# Shaping a nanobody against MalR

A tryptophan on a helix is the most distinctive residue of this site on MalR, a putative regulatory protein from Bacillota. The site also includes leucines, lysines and a short glycine-isoleucine loop.

Target sequence: METKTDMKYNCPIQYTLDLIGGKWKLVILWHLASEGIMRYSELRRSLKGITHKMLSQQLKELESDGFIHREEYPQVPPKVEYSLTDFGKSILPVLKGMSEWGTLNMNK

Starting nanobody: EVQLVESGGGLVQPGRSLTLSCAASGFTVGNEWMGWYRQAPGKQRELVAAIYDGYEFYADSVKGRFTISRDNAKNSIYLQMNSLRPEDTALYYCAADVDRPRNRYWGQGTQVTVSS

A model of the two together, with the target as the first chain:
């Protein structure tokens, strides 16, 4: 929802955290960047420990904020796929920076 | 009709290099997601490298040895494979995400065999 866009931010990092903060959103975006289009079931399988409720909520928020595109195909069972939007692609430099920092530090 | 045609595979000795090519037709490569997967006998297909809007992604097992690149003038992507090891032996597939129709497309694969 647009309540975040109604706020004035003194700190750009706070703005970014309000959009993509939390445990799962950045990891979801990382998978879509590195692996491209993913089905719901593939995301759930890749995000070990996430519940259906949590994944659905995270994806809905990412879609509402304009980061991802959701495509549903009428079949049995229904196929739902996710991909980055152009706005979602704009976060790629941030994701790469986080990944590089993590790589350098996670085995110290 | 969307098509991906891989080439450049072959038999090489350990420590040598190969360049794989993937020529795309039926769509413009552009800035969309494309990648290389590989599948060794008895193993699952695994992502090797991907390129998306100029950003490159690599499996840990190939970082520092393999480089993905894109040449929009030739409507192609490439995989430069240096310091090849027997563990790199696999059938290598090119993949692309295309909007019309929205789908992932695969090539038929090119075999890379690394053996003495």
């Amino acid at each position: 929802m647009e309540t975040k866009t109604d706020m004035k931010y003194n700190c750009p990092i706070q703005y970014t955290l309000d959009l993509i903060g939390g445990k799962w959103k950045l990891v979801i975006l990382w998978h879509l960047a590195s692996e491209g289009i993913m089905r719901y079931s593939e995301l759930r399988r890749s995000l070990k420990g996430i519940t259906h409720k949590m994944l659905s909520q995270q994806l809905k928020e990412l879609e509402s904020d304009g980061f991802i595109h959701r495509e549903e195909y009428p079949q049995v069972p229904p196929k739902v796929e996710y991909s980055l939007t152009d706005f979602g692609k704009s976060i790629l430099p941030v994701l790469k920076g986080m990944s590089e920092w993590g790589t350098l530090n996670m085995n110290k | 009709e969307v098509q991906l045609v891989e080439s450049g595979g072959g038999l090489v000795q350990p420590g040598r290099s190969l360049t794989l090519s993937c020529a795309a037709s039926g769509f413009t490569v552009g800035n969309e997601w494309m990648g290389w997967y590989r599948q060794a006998p008895g193993k699952q297909r695994e992502l090797v490298a991907a390129i998306y809007d100029g950003y490159e992604f690599y499996a840990d097992s190939v970082k520092g040895r393999f480089t993905i690149s894109r040449d929009n003038a030739k409507n192609s992507i490439y995989l430069q494979m240096n310091s090849l090891r027997p563990e790199d032996t696999a059938l290598y597939y090119c993949a692309a995400d295309v909007d019309r129709p929205r789908n992932r497309y695969w090539g038929q694969g090119t075999q890379v065999t690394v053996s003495s």

All structures here were modeled, so every effect on binding is a prediction rather than a measurement. Numbering runs sequentially along each chain, not by an antibody scheme. Changes were always made in the binder, mostly in its three binding loops, CDR1 to CDR3.

## Design 1

The changes were F to K at position 57 and R to N at position 104. In CDR2, F57 had rested against target W30, A33, S34 and K96; in CDR3, R104 had hydrogen-bonded to the target's E35 backbone. Predicted affinity was much lower than at the start, and no reliable pose emerged. Either lost interaction could have been responsible.

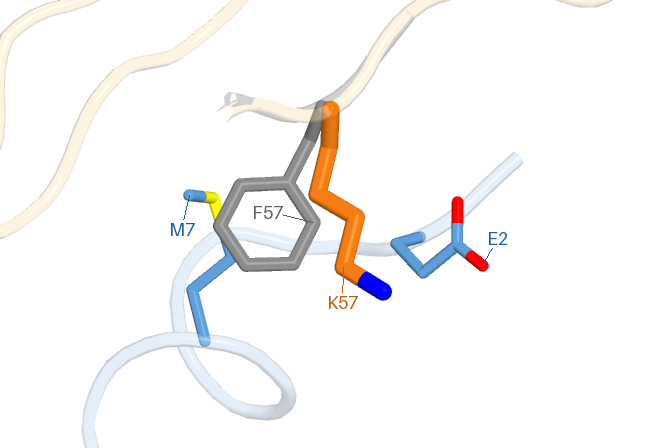
F to K at position 57 (old side chain gray, new orange) near target E2 and M7 (blue), with the old binder overlaid on the new pose. Dashes in these pictures mark polar contacts in a single prediction; a bond that most other predictions lack is treated as absent in the text.

## Design 2

Y to F at position 52, whose tyrosine had touched target A33 and K89, accompanied R to N at position 104. The calculation strongly disfavored the pair and could not place the binder confidently. Losing the arginine was again a possible cause, though not an isolated one.

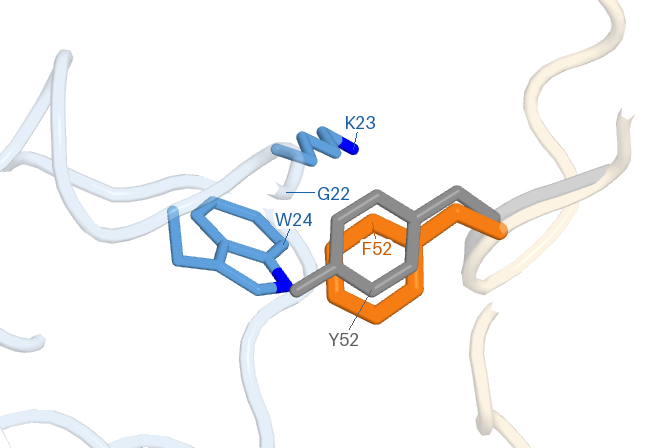
Y to F at position 52 near target G22, K23 and W24, with the old binder overlaid on the new pose.

## Design 3

CDR1 received E to Y at position 32 and W to K at position 33. E32 had no steady contact, but W33 had covered target S34, E35 and G36 and hydrogen-bonded to the S34 backbone. Predicted affinity fell sharply, leaving the pose uncertain. Lysine probably could not replace a broad ring that both packs and donates a hydrogen bond.

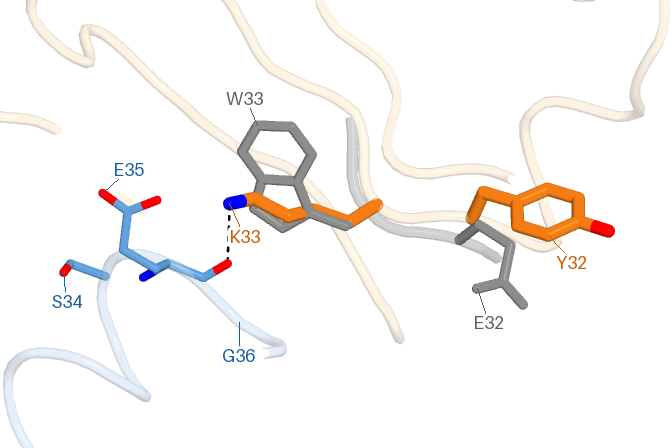
W to K at position 33 and E to Y at 32 near target S34, E35 and G36, with the old binder overlaid.

## Design 4

Y to W at position 55 enlarged a ring lying against target L92, P93 and K96, while R to H at position 104 shortened the donor to target E35. This was predicted to weaken binding greatly. Without a dependable pose, the contacts offered no explanation.

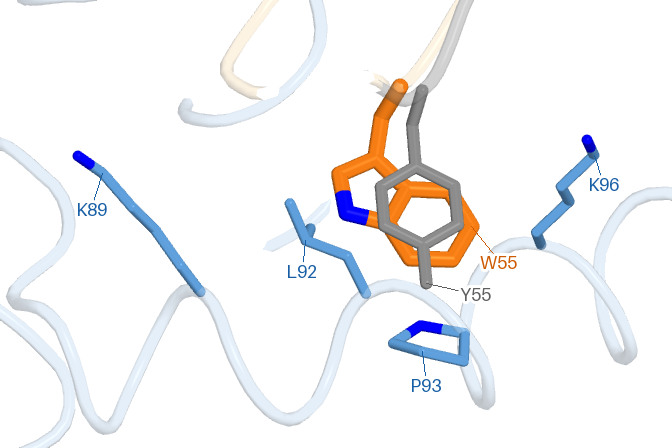
Y to W at position 55 near target K89, L92, P93 and K96.

## Design 5

Y to E at position 55 replaced that same ring, and D to E at position 97 lengthened a residue hydrogen-bonded to the target's I37 backbone. Predicted affinity was far lower, with no settled pose. A charge beside the nonpolar target L92 may have been costly.

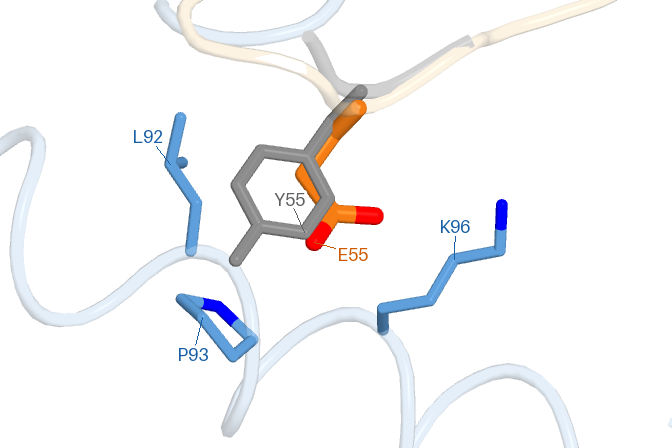
Y to E at position 55 near target L92, P93 and K96.

## Design 6

The starting sequence next received A to S at position 50 and Y to F at position 55. A50 had only grazed target S34, and Y55 had touched target L92, P93 and K96. Predicted affinity was higher, making this the best design so far. S50 hydrogen-bonded to the target's S34 backbone, and F55 settled against target W30, A33, S34 and L92. Adding one hydroxyl and removing another may both have helped.

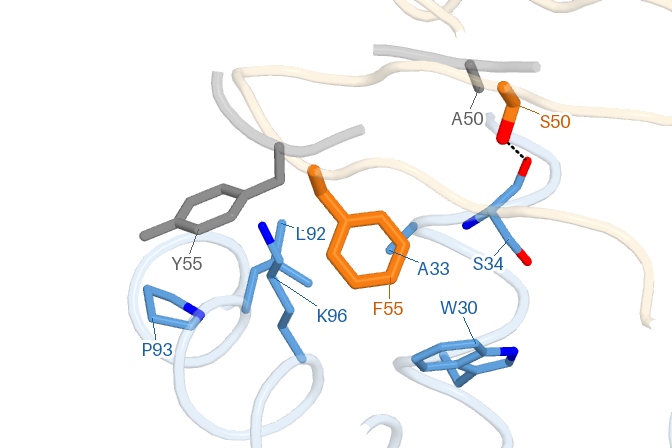
Y to F at position 55 and A to S at 50 near target W30, A33, S34 and L92.

## Design 7

F to Y at positions 55 and 57 added hydroxyls to two rings touching target W30 and S34. The calculation disfavored this. Y57 kept its partners, but Y55 retained only target A33 and L92, suggesting that its hydroxyl fitted poorly beside the tryptophan.

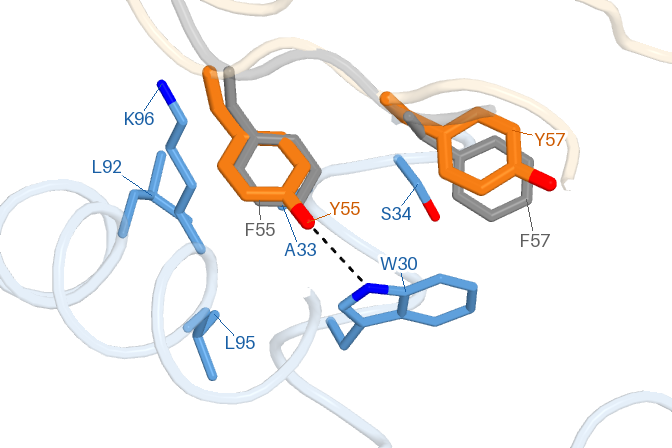
F to Y at positions 55 and 57 near target W30, A33, S34 and L92.

## Design 8

Four changes came together: S to A at position 50, Y to L at 52, D to S at 97 and P to Y at 101. S50 had bonded to target S34, Y52 had touched target A33 and K89, D97 had skimmed target E35 to I37, and P101 had met target Y73. Predicted affinity was lower. L52 reached target L92 and S97 bonded to the target's I37 backbone, but the contacts of S50 and P101 were lost, as were those of binder R100 and R102 with target I37. These losses probably outweighed the gains.

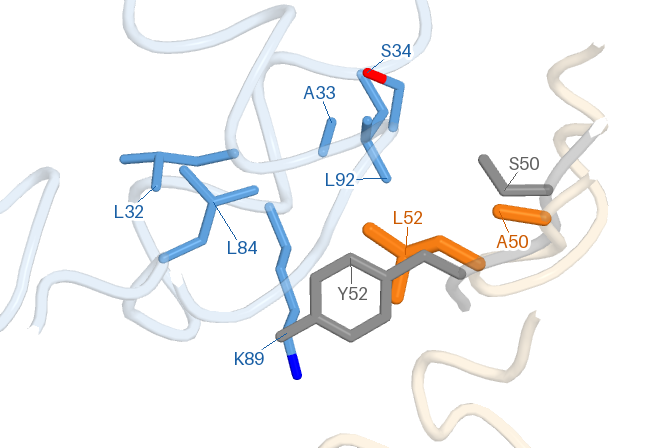
Y to L at position 52 and S to A at 50 near target A33, S34, K89 and L92.

## Design 9

Y to L at position 52, beside target A33 and K89, was now paired with D to V at position 97, replacing the loosely engaged aspartate. The pair was predicted to strengthen binding and was carried forward. L52 added target L92, V97 nestled against target G36 and I37, and the binder's G54 backbone bonded to target K96. Both aliphatic side chains plausibly suited these nonpolar surfaces, though neither was tested alone.

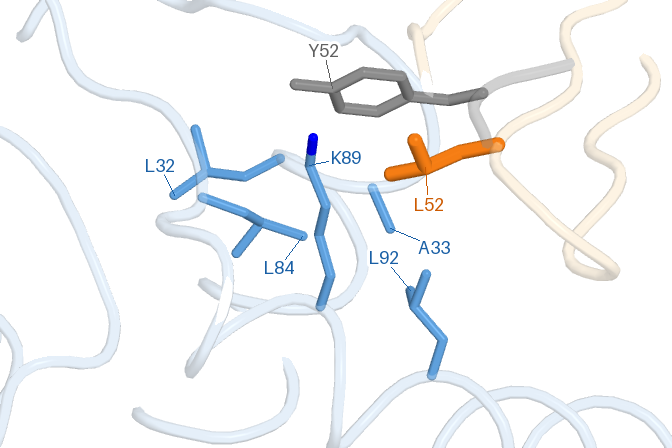
Y to L at position 52 near target A33, K89 and L92.

## Design 10

The changes were N to E at position 31, which had brushed target K89, and R to W at position 104, which had bonded to the target's E35 and I37 backbone. Predicted affinity dropped steeply. The E31 backbone bonded to target K89, while W104 touched target I37 without either hydrogen bond. Arginine's flexible reach and multiple donors probably served this loop better.

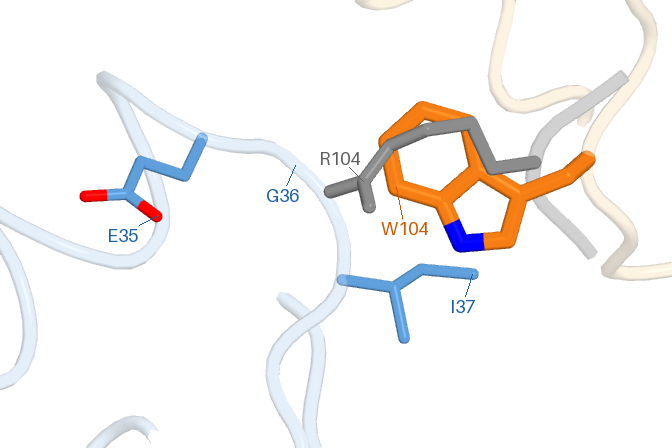
R to W at position 104 near target E35, G36 and I37.

## Design 11

This design combined D to L at position 53, E to T at 56, V to I at 98 and N to K at 103. Only D53 had a steady partner, target L92. The calculation favored the set, which became the best design so far. L53 also lay against target L92, K103 grazed target I37, and the other two made no lasting contact. Replacing a carboxylate with leucine beside a leucine was a likely contributor.

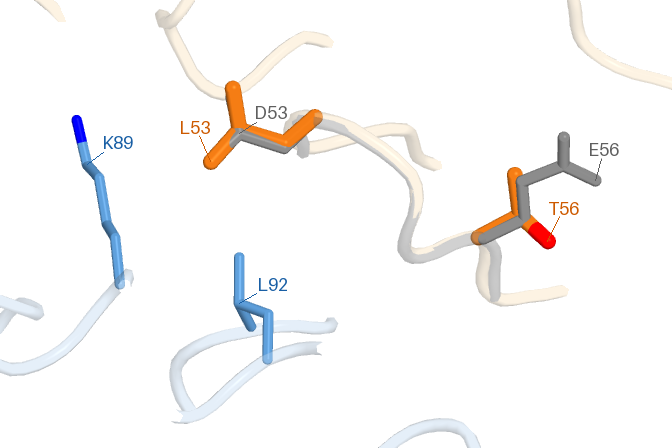
D to L at position 53 and E to T at 56 near target K89 and L92.

## Design 12

The changes were E to S at position 32, W to E at 33, F to I at 55 and F to L at 57. E32 had barely reached target K89, while the three rings had covered target W30, A33 to G36, L92, L95 and K96. Predicted affinity was much lower, and no trustworthy pose remained. Too much aromatic surface had probably gone at once.

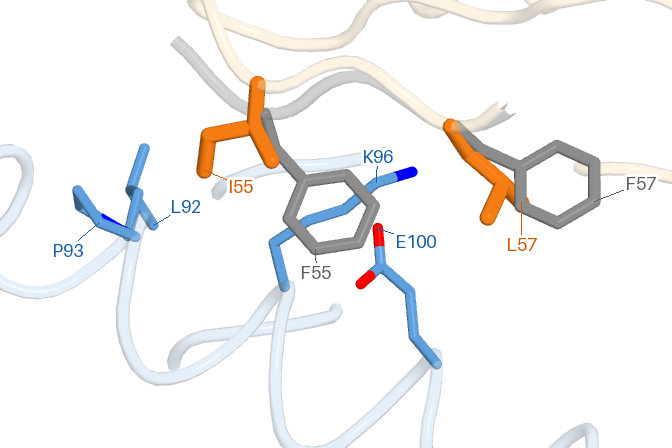
F to I at position 55 and F to L at 57 near target L92, P93, K96 and E100, with the old binder overlaid.

## Design 13

L to D at position 53 and V to S at position 97 replaced residues touching target L92 and target G36 and I37, respectively. They were predicted to weaken binding greatly. D53 stayed against target L92, but S97 lost target G36, and three hydrogen bonds disappeared elsewhere. Binder D99 gained a salt bridge to target K89 but approached the like-charged target D86. Polar replacements apparently served these patches poorly.

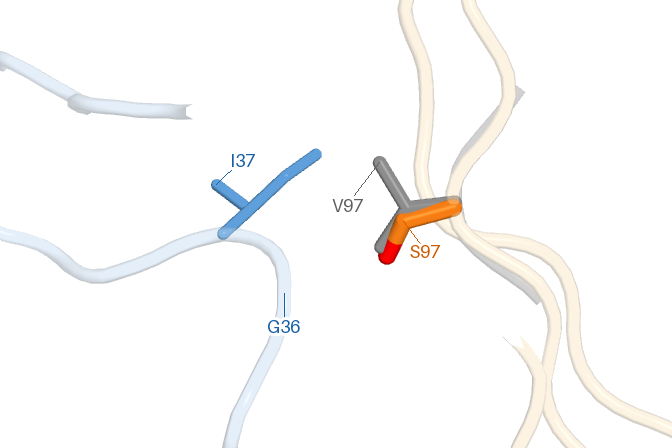
V to S at position 97 near target G36 and I37.

## Design 14

G to A at position 54 altered a residue whose backbone had bonded to target K96, and V to T at position 97 altered the contact with target G36 and I37. Predicted affinity was lower. A54 lost its bond, and T97 kept only target I37. The added methyl may have disturbed the CDR2 backbone, while threonine offered less nonpolar surface.

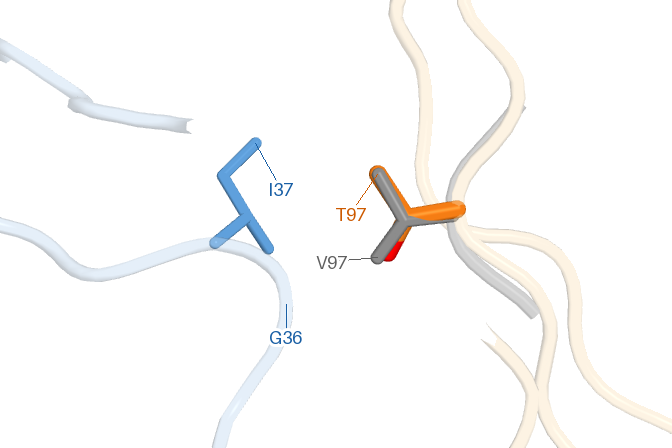
V to T at position 97 near target G36 and I37.

## Design 15

L to D at position 53, against target L92, came with K to Y at position 103, at the edge of target I37. The calculation disfavored them. D53 scarcely reached target L92, and Y103 found no steady partner, again suggesting a preference for leucine at 53.

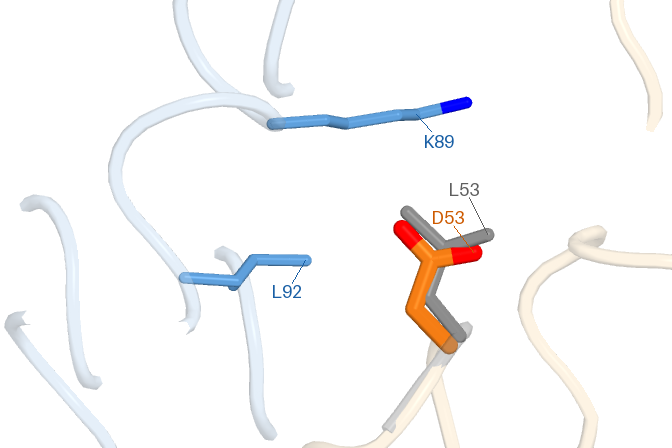
L to D at position 53 near target K89 and L92.

## Design 16

L to S at position 52 and L to V at position 53 shortened two residues on target L92, the first also touching target K89. Predicted affinity was far lower. Both replacements made only glancing contact, and binder G54 lost its bond to target K96. Reach seemed to matter alongside nonpolar character.

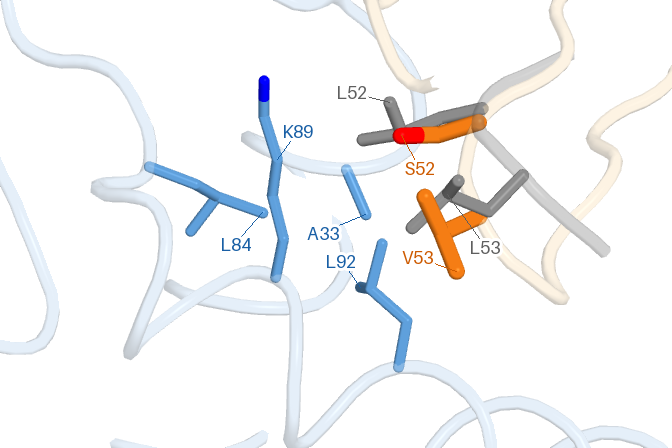
L to S at position 52 and L to V at 53 near target K89 and L92.

## Design 17

S to Y at position 50 and L to W at position 53 enlarged the residues meeting target S34 and L92, respectively. The calculation strongly disfavored this and gave no convincing pose. Crowding at either position was a plausible cause.

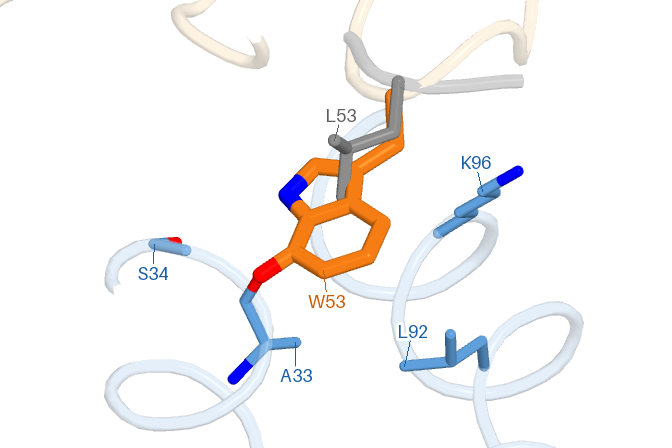
L to W at position 53 near target A33, S34, L92 and K96, with the old binder overlaid.

## Design 18

F to I at position 55 replaced the ring spanning the target helices that carry W30 and L92, and R to D at position 104 replaced the donor to target E35 and I37. Binding was predicted to weaken. I55 kept target W30, L92 and K96 but lost A33, S34 and L95. D104 touched target I37 without either bond, as expected of a carboxylate, which cannot donate to backbone carbonyls. Both losses probably contributed.

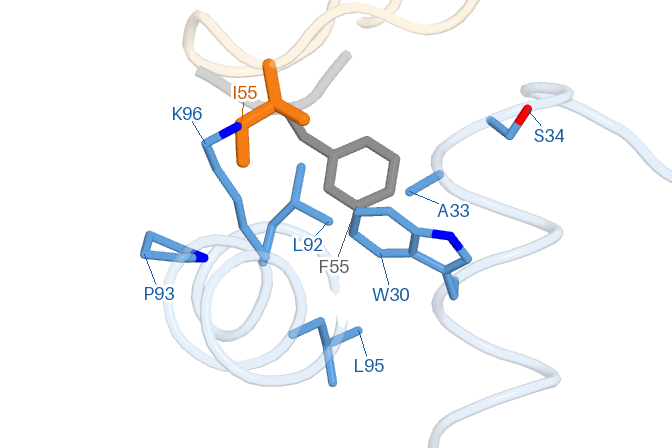
F to I at position 55 near target W30, A33, S34, L92, L95 and K96.

## Design 19

The changes were L to F at position 52, on target K89 and L92, and R to Y at position 102, which had touched target I37 and H69 and bonded to target Y73 and S83. Predicted affinity was much lower. F52 added target A33, while Y102 merely leaned on target S83 and bonded to target K89 instead. Binder N31 and G54 lost their backbone bonds, suggesting a wider shift in fit.

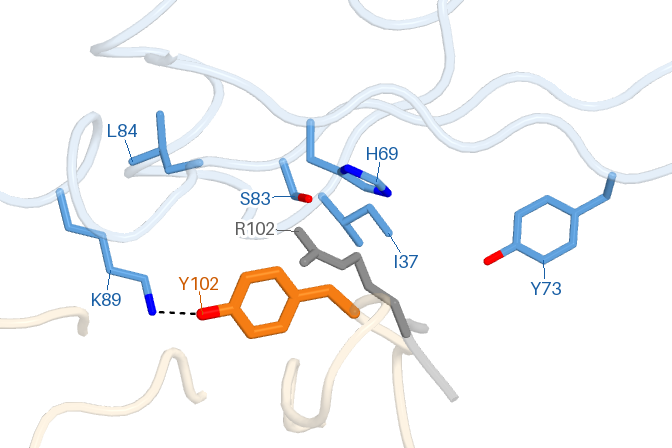
R to Y at position 102 near target I37, H69, Y73, S83 and K89.

## What this target wants from a binder

Design 11 was the best overall, with much higher predicted affinity than the start. It carried S50 and F55 from design 6, L52 and V97 from design 9, and its own L53, T56, I98 and K103.

Final sequence: EVQLVESGGGLVQPGRSLTLSCAASGFTVGNEWMGWYRQAPGKQRELVASILLGFTFYADSVKGRFTISRDNAKNSIYLQMNSLRPEDTALYYCAAVIDRPRKRYWGQGTQVTVSS

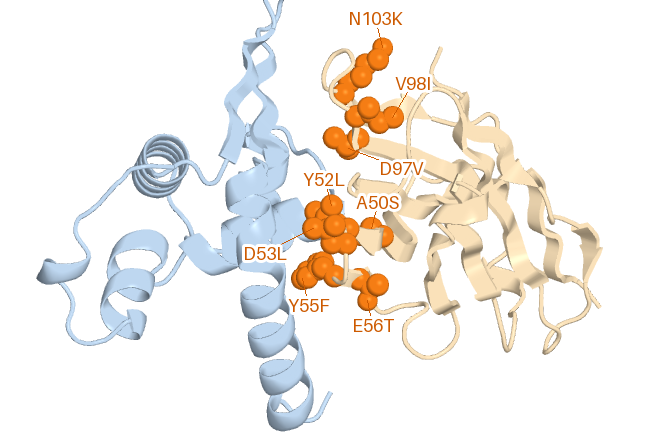
The final complex, with the target pale blue, the binder pale orange and side chains that differ from the start as orange spheres.

On the target helices, the predictions favored a largely nonpolar CDR2: F55 and F57 against target W30, and L52 and L53 against target L92. Small residues supplied hydrogen bonds, S50 to target S34 and G54 to target K96. Around the target's G36 and I37 loop, they favored aromatic W33, nonpolar V97 and the donor R104, with R102 extending to target H69, Y73 and S83.

The calculation disfavored designs with charge at binder positions 33, 53, 55 or 57, shorter side chains at 52 and 53, bulky rings at 50 and 53, polar replacements for V97, or loss of either arginine. Because changes always came in groups, these preferences were better supported as a pattern than as rules for single residues.